Q: What is the target?

A: It is a MIP18 family-like domain-containing protein from Spirochaetia, possibly just one domain of it. The site is a largely hydrophobic surface where a proline-bearing loop, a helix and a strand meet.

Q: The target sequence is: MSSLENSIDAKLRTILDPEVGLNIVDLGLVNRVSVKEGDIYIEMTLTSPGCPVGPLILEEVESTLKAEWPEYEVILSLVFDPPWSPERISQEGRKALQL

The starting binder, a nanobody, is: QVQLVETGGGLVQPGGSLKLSCAASGSISDFEWIGWYRQAPGKQRELVATMFSDGSTYSEDSVKGRFTISRDNAKNTVYLQMNSLKPEDTAVYYCNAADNEETIRMYWGQGTQVTVSS

In silico complex, binder last:
């Protein structure tokens, strides 16, 4: 990852899933972060396709990244193949959730 | 580019009803979700109710049983029927929608004021 991509990852770690209480990176919702020619690309998933807080999470990702990097366009992709599973929770996330 | 226009806000007494409309400039059947947020002065914007592309709905606990989201695809309009209104429902209500054509694109309306007061 580039230095900018590392900074984006750190910023994404400030965004929580409000139903779980864990940041979206440690929860395994972020598949890919990339930067190309003034665009920030985030490929994401949710714990399920019918996640009721999904709209809130996606809005917060877009607004947070636009506030920090206003010169970049934020491009979000939402994918569910493969589906999310608890194995995607990071070791840090499991510790925070006491699993 | 999709435009969303909210109407139907106003001043109402506690226990009263209002019906908000969100008219879209494009087809609402193409949205991944469409729904309503609200923001009271000095507070963060909060989700009120959402309708997903499969027709399923979500409503925040504080409004369940009182607010109903519905749509009319022929008119490209989503409605929020608000019954048994309380002073704590006072806020600007925003229509929000997203499509997912390889990427997520989000749209917001300008907001309509709802004030519940004696």
């Amino acid at each position: 990852m580039s230095s900018l991509e590392n900074s984006i990852d750190a910023k994404l770690r400030t965004i929580l899933d409000p139903e779980v209480g864990l940041n979206i990176v440690d929860l395994g919702l972020v598949n890919r972060v990339s930067v190309k020619e003034g665009d920030i690309y985030i490929e994401m998933t949710l714990t399920s396709p019918g996640c009721p807080v999904g709209p809130l999470i996606l809005e917060e990702v877009e607004s947070t990244l636009k506030a920090e990097w206003p010169e970049y366009e934020v491009i979000l992709s939402l994918v569910f193949d493969p589906p999310w599973s608890p194995e995607r929770i990071s070791q840090e996330g499991r510790k925070a959730l006491q699993l | 580019q999709v435009q969303l226009v909210e109407t139907g806000g106003g001043l109402v007494q506690p226990g009263g009803s209002l019906k908000l409309s969100c008219a879209a400039s494009g087809s609402i059947s193409d949205f991944e979700w469409i729904g309503w947020y609200r923001q009271a002065p000095g507070k963060q914007r909060e989700l009120v109710a959402t309708m997903f592309s499969d027709g399923s709905t979500y409503s925040e606990d504080s409004v369940k049983g009182r607010f109903t989201i519905s749509r009319d695809n022929a008119k490209n309009t989503v409605y929020l029927q608000m019954n048994s209104l309380k002073p704590e429902d006072t806020a600007v209500y925003y229509c929000n929608a997203a499509d997912n054509e390889e990427t997520i694109r989000m749209y917001w309306g300008q907001g309509t004021q709802v004030t519940v007061s004696s």

How do they fit together?

A: With each chain numbered sequentially, binder W33, F52 and Y58 gather around target P52, P55 and L58, while CDR3 lies against target I75, L76 and L78 on the strand. All structures and outcomes here are computed predictions, and real binding may differ.

Q: How would binding shift if the binder took on T103R and I104L?

A: It is predicted to strengthen. In CDR3, R103 still touches target I75 and adds a salt bridge to E73. L104 keeps the backbone hydrogen bond with target L76 and trades contact with L78 for L58. Binder N100 also gains a hydrogen bond to the target L78 backbone. Either replacement could be responsible, and this variant becomes the current lead.

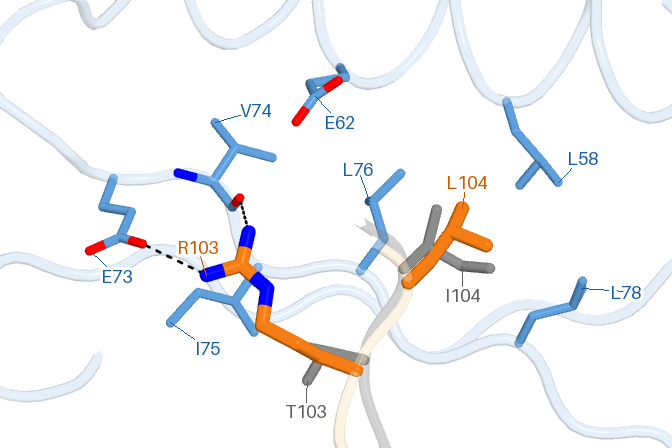
T103R and I104L, with old side chains gray, new ones orange, and target residues including L58, E73 and L76 blue. Each close-up shows one of several predicted models, with close polar atoms joined by dashes; the discussion ignores those that don't recur across predictions.

Q: What do Y58K and L104W do to affinity?

A: They lower predicted affinity sharply, and no reliable pose emerges. Lysine removes the CDR2 ring that rests on target P52, and tryptophan may be too bulky beside target L58 and L76.

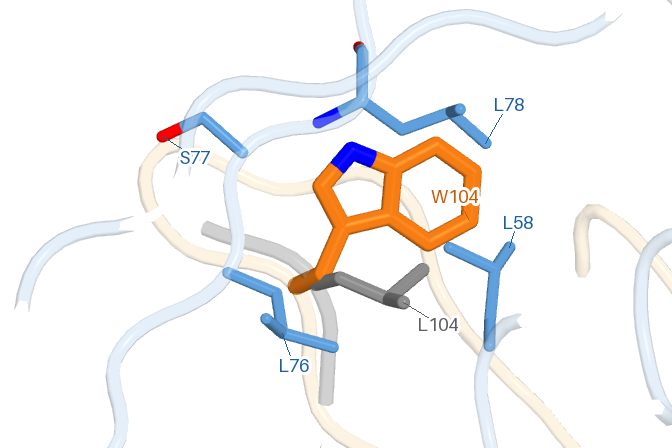
L104W laid onto the earlier pose, near target L58, L76 and L78.

Q: Are T50W and N100I good or bad news for binding?

A: Very bad news in the prediction, which cannot place the binder with confidence. T50 in CDR2 only grazes target P55 and may lack room for tryptophan, while isoleucine cannot make a side-chain hydrogen bond to target L78.

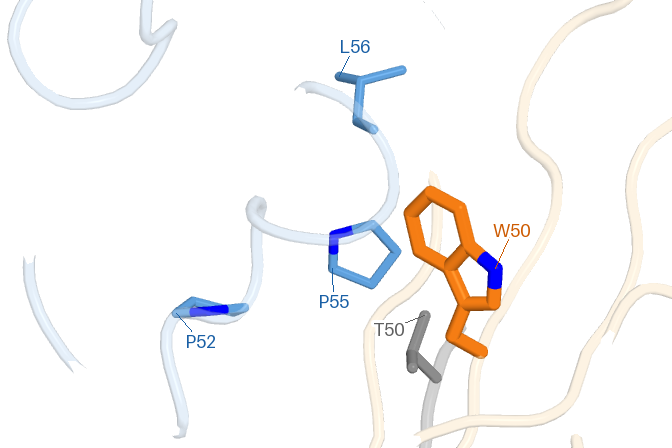
T50W near target P52, P55 and L56.

Q: Predict the consequence of W33F and T50A for target engagement.

A: Weaker engagement is expected. F33 in CDR1 still meets target P55 and L58, A50 loses a light touch on P55, and binder F52 gains target G50 and C51. The smaller side chains may cover the helix less fully.

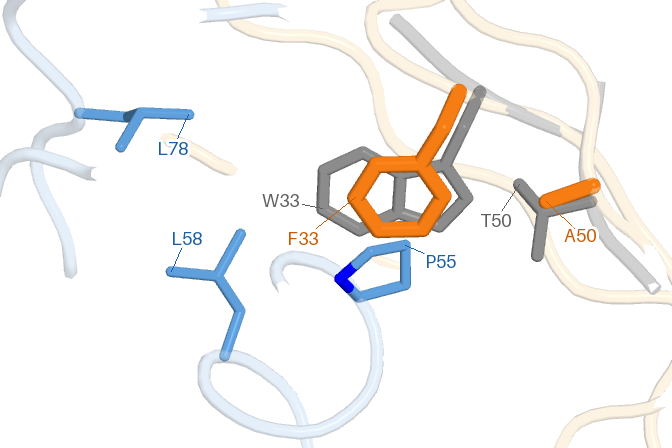
W33F and T50A near target P55, L58 and L78.

Q: Does the variant with F52L and Y58R enhance binding?

A: Yes, predicted binding improves, making it the current lead. Both CDR2 positions leave target P52 as the pose shifts: L52 settles on target P49 and G50, and R58 brushes G50. Binder W33 reaches target L78 and binder Y37 hydrogen-bonds to the target P52 backbone, although binder R45 loses its salt bridge to target E59. The benefit may come from this overall reseating.

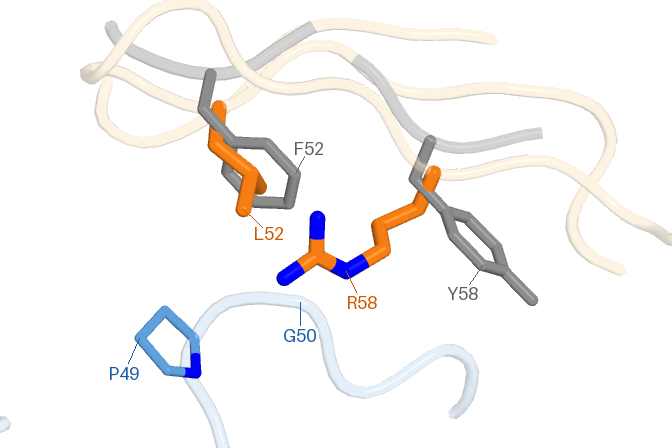
F52L and Y58R near target P49 and G50, with the old binder laid onto the new pose.

Q: Do E32W, L52Q and L104F tend to improve or spoil binding?

A: They are predicted to spoil it badly. W32 gains packing against target L46, L78 and F80, and F104 keeps the leucine's contacts. However, polar Q52 only skims the target loop, and binder W33 loses target L58 and L78. New bulk may be displacing useful packing.

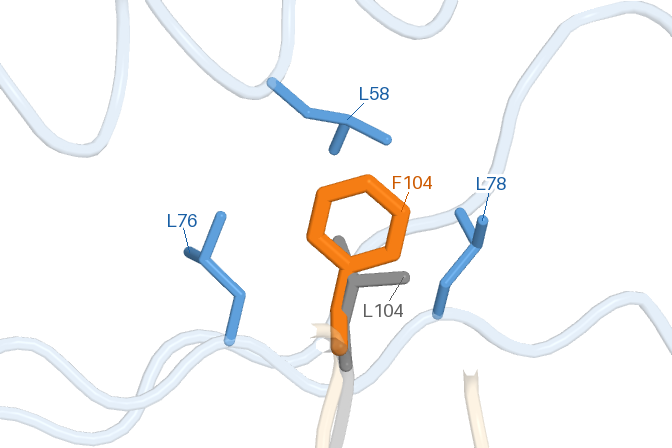
L104F near target L58, L76 and L78.

Q: How would binding shift with D30N and R58Y?

A: It is expected to weaken. Binder position 30 has no lasting contact either way, and tyrosine, like arginine, merely grazes target G50. The contacts do not explain the decline.

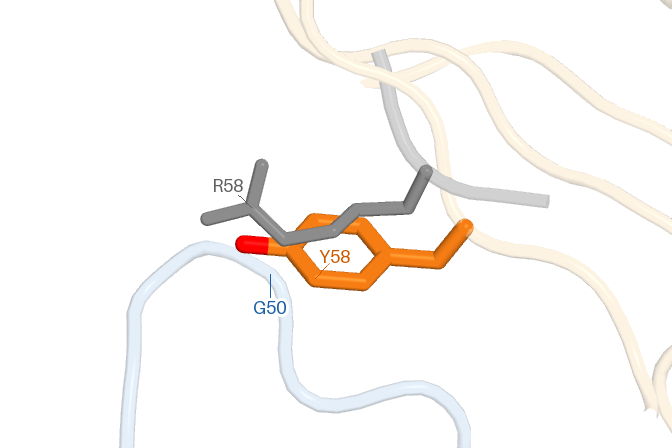
R58Y near target G50.

Q: What do L52F, N100Y and L104G do to affinity?

A: They greatly lower modelled affinity. The pose shifts, F52 moves to target P52, and Y100 lies against target P49, L78 and F80 without the asparagine's hydrogen bond. G104 loses the backbone bond to target L76 and nearly all packing, and binder R103 loses its salt bridge. Flexible glycine plausibly loosens CDR3 from the strand.

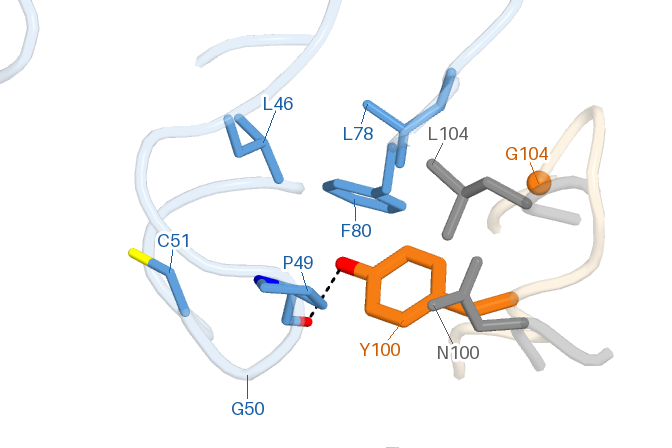
N100Y and L104G near target P49, L78 and F80, with the old binder laid onto the new pose.

Q: Are W33Q, N96H and R103D good or bad news?

A: Very bad news for predicted binding. In a shifted pose, H96 retains target P55, but Q33 gives up target L58 and L78. D103 loses target E73, V74 and I75, perhaps because the glutamate repels it.

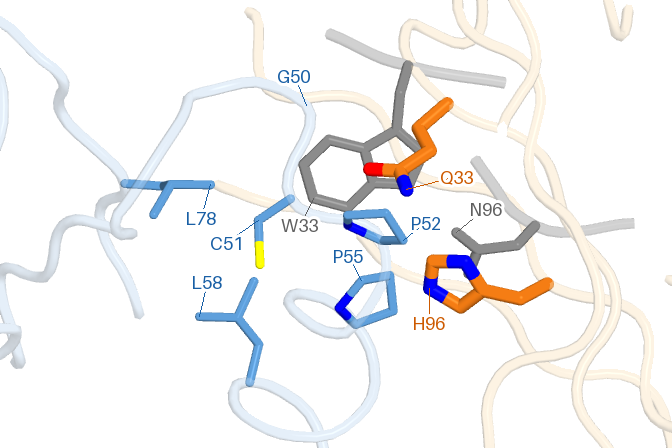
W33Q and N96H near target P55, L58 and L78.

Q: Predict the consequence of R103L and L104M for engagement.

A: Far weaker engagement is expected, with no dependable pose. Leucine cannot form the salt bridge to target E73, and flexible methionine may sit less snugly among target L58, L76 and L78.

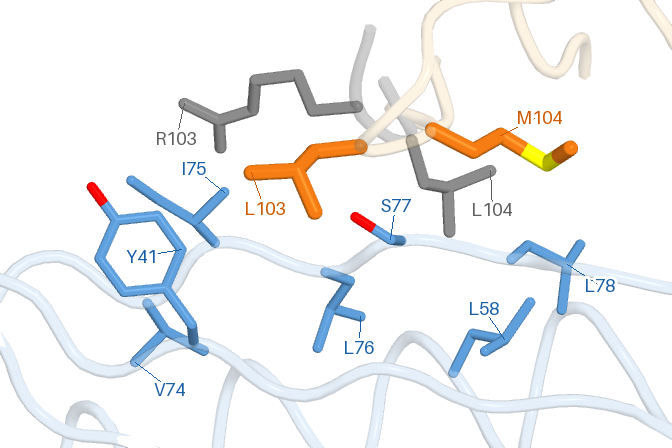
R103L and L104M laid onto the earlier pose, near target L58, I75 and L76.

Q: Does the variant with R58H, R103T and L104S enhance binding?

A: No, predicted binding falls steeply and the placement is uncertain. Binder position 58 has little contact to lose, and T103 occurs in the starting design, so suspicion falls on small, polar S104 amid the target's leucines, though its effect is not isolated.

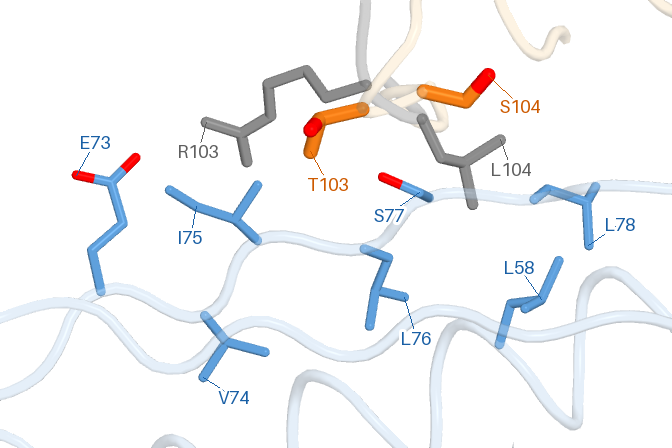
R103T and L104S laid onto the earlier pose, near target L58, E73 and L76.

Q: Do R58D, N96G and R103I tend to improve or spoil binding?

A: They are predicted to spoil it severely. D58 only brushes target P52, G96 loses target P55, and I103 keeps target I75 without the polar bonds to E73 and V74. Binder L52 also leaves target P49. These losses may add up.

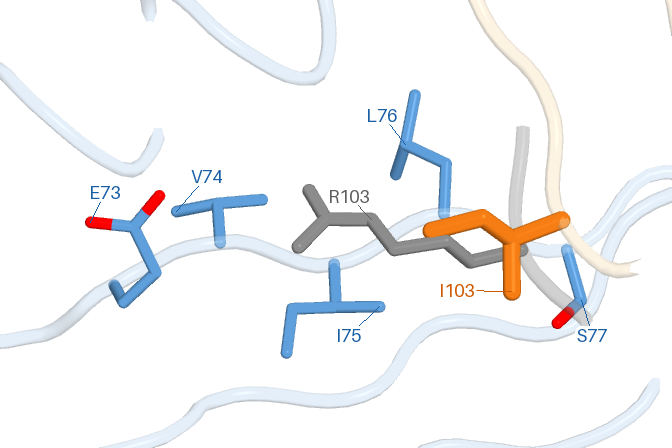
R103I near target E73, V74 and I75.

Q: How would binding shift with S29A, E32Y and R58Y?

A: It is predicted to strengthen, and all three enter the current lead. A29 makes no steady contact. Where E32 only grazes target F80, Y32 hydrogen-bonds to the target P49 backbone and leans on L78. The pose shifts, Y58 meets target P52 and V53, and binder Y37, L47 and T50 find new packing along the helix. Since R58Y also appears in a weaker variant, its value seems to depend on the pose or its partners.

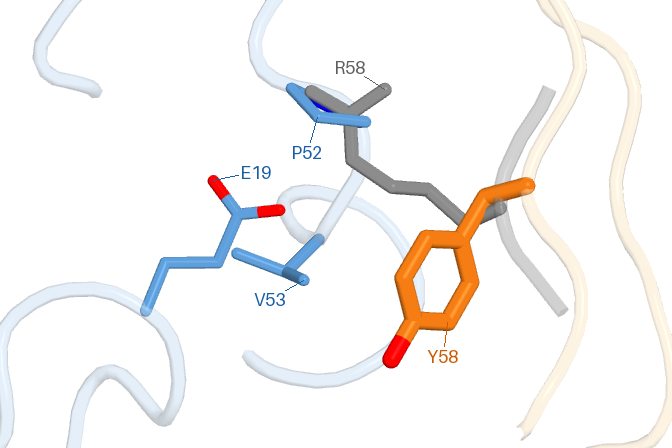
R58Y near target P52 and V53, with the old binder laid onto the new pose.

Q: What do W33Y and N100F do to affinity?

A: Computed affinity drops sharply, leaving no trustworthy pose. Tyrosine offers target P55 and L58 a smaller ring, and phenylalanine cannot reproduce the asparagine's side-chain hydrogen bonding at target L78.

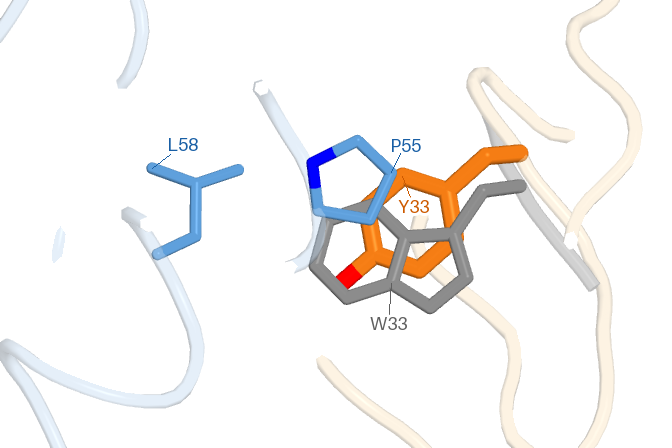
W33Y near target P55 and L58.

Q: Are W33Y and R103V good or bad news?

A: Neither: predicted binding holds about steady, and the current lead stays. Y33 loses target L58, which binder Y32 picks up. In this pose R103 only rests against target I75, which valine also does. The tolerance for Y33 here points to N100F as the likelier problem in the previous variant.

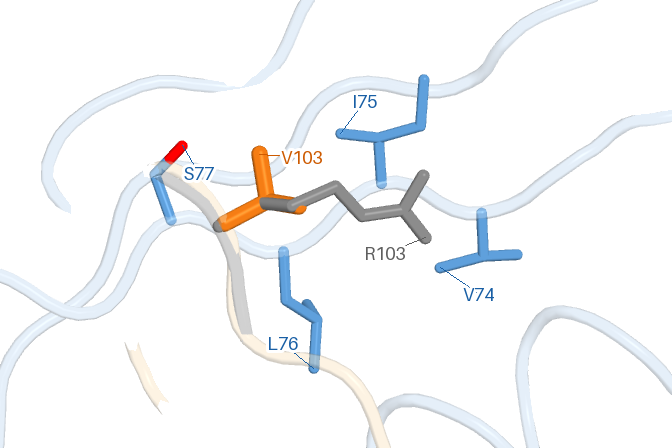
R103V near target V74, I75 and L76.

Q: Predict the consequence of I34V, S56T and R103V for engagement.

A: Stronger engagement is expected, and this becomes the current lead. V103 preserves contact with target I75, and binder position 34 stays off the interface. T56 gains contact with target P52, plausibly through its extra methyl group, but no replacement can be credited alone.

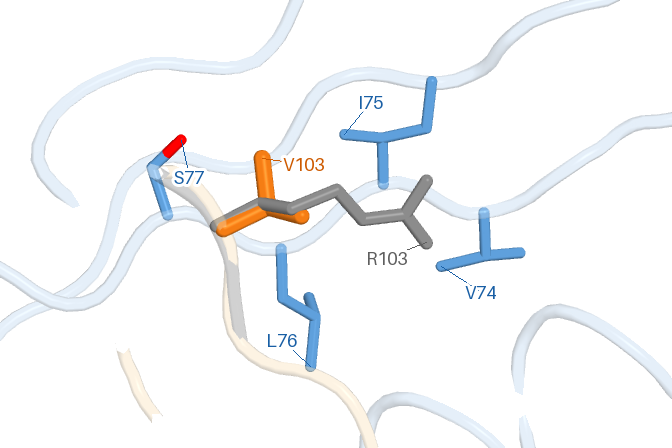
R103V near target V74, I75 and L76.

Q: Does the variant with Y32K and L52T enhance binding?

A: No, modelled binding is much weaker, with no convincing pose. Lysine removes the ring spanning target P49 and L78, and threonine may be too short and polar to replace leucine against target G50 and P55.

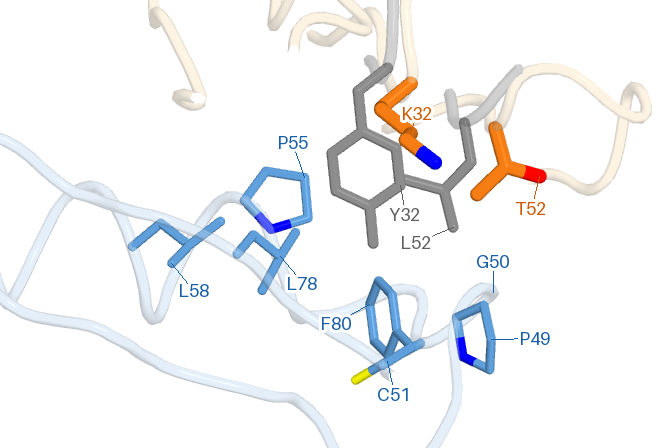
Y32K and L52T near target P49, G50, P55 and L78.

Q: Do L52F, N100Y and M106L tend to improve or spoil binding?

A: They are predicted to spoil it badly. Y100 retains a hydrogen bond to target L78, but F52 trades target G50 for P52, and binder Y37, T50 and T56 lose contacts. L106 keeps target E62 while losing L58 and E59, suggesting that unbranched methionine follows the helix better.

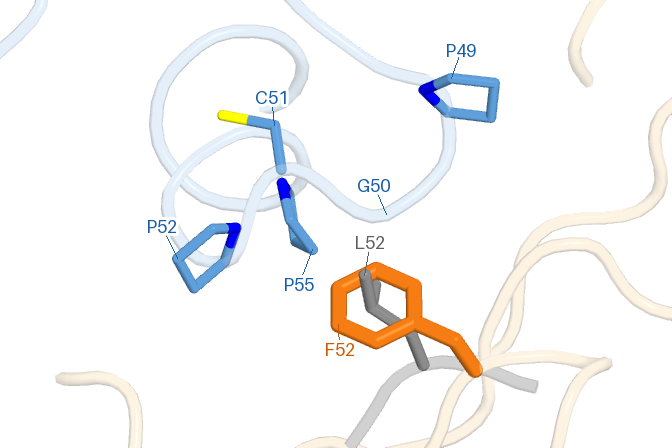
L52F near target G50, P52 and P55.

Q: How would binding shift with T56L and N100I?

A: It is expected to weaken. The new leucine still touches target P52. I100 stays against target L78 but lacks the hydrogen bond, and binder M106 loses target L58. Either loss could contribute.

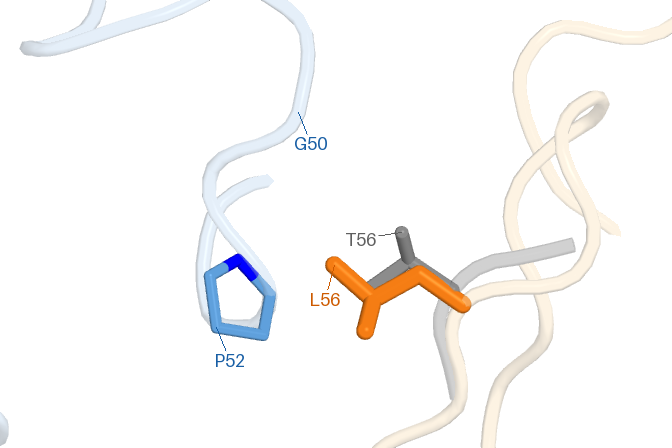
T56L near target G50 and P52.

Q: Which design is best overall?

A: The one carrying S29A, E32Y, I34V, F52L, S56T, T103V and I104L, with position 58 back to tyrosine. It is predicted to bind far better than the start, through a confidently modelled interface.

Its sequence is: QVQLVETGGGLVQPGGSLKLSCAASGSIADFYWVGWYRQAPGKQRELVATMLSDGTTYSEDSVKGRFTISRDNAKNTVYLQMNSLKPEDTAVYYCNAADNEEVLRMYWGQGTQVTVSS

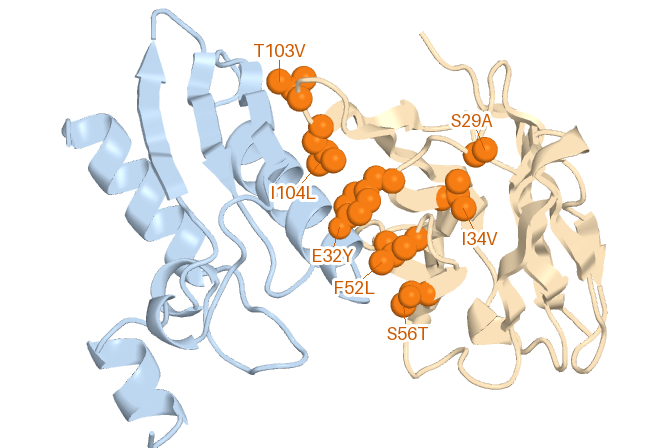
The final complex, with the target pale blue, the binder pale orange and side chains that differ from the start as orange spheres.

Q: What does this target want from a binder?

A: The predictions favor well-fitted hydrophobic packing, pinned by hydrogen bonds to the target backbone. Along the strand, that means asparagine at binder 100 bonding to target L78, leucine at 104 pairing with target L76, and a side chain at 103 that covers target I75, where valine suffices in the final pose.

Over the loop and the start of the helix, they favor aromatic rings at binder 32, 33 and 58, leucine at 52, and compact threonines at 50 and 56. Binder Y37, L47, M106 and W108 cover the helix from target L56 to E62.

They disfavor variants with aromatic, tiny or polar residues at binder 104, hydrophobic or aromatic ones at 100, polar ones at 52, or aspartate at 103. Because replacements always come in groups here, each of these preferences is an inference.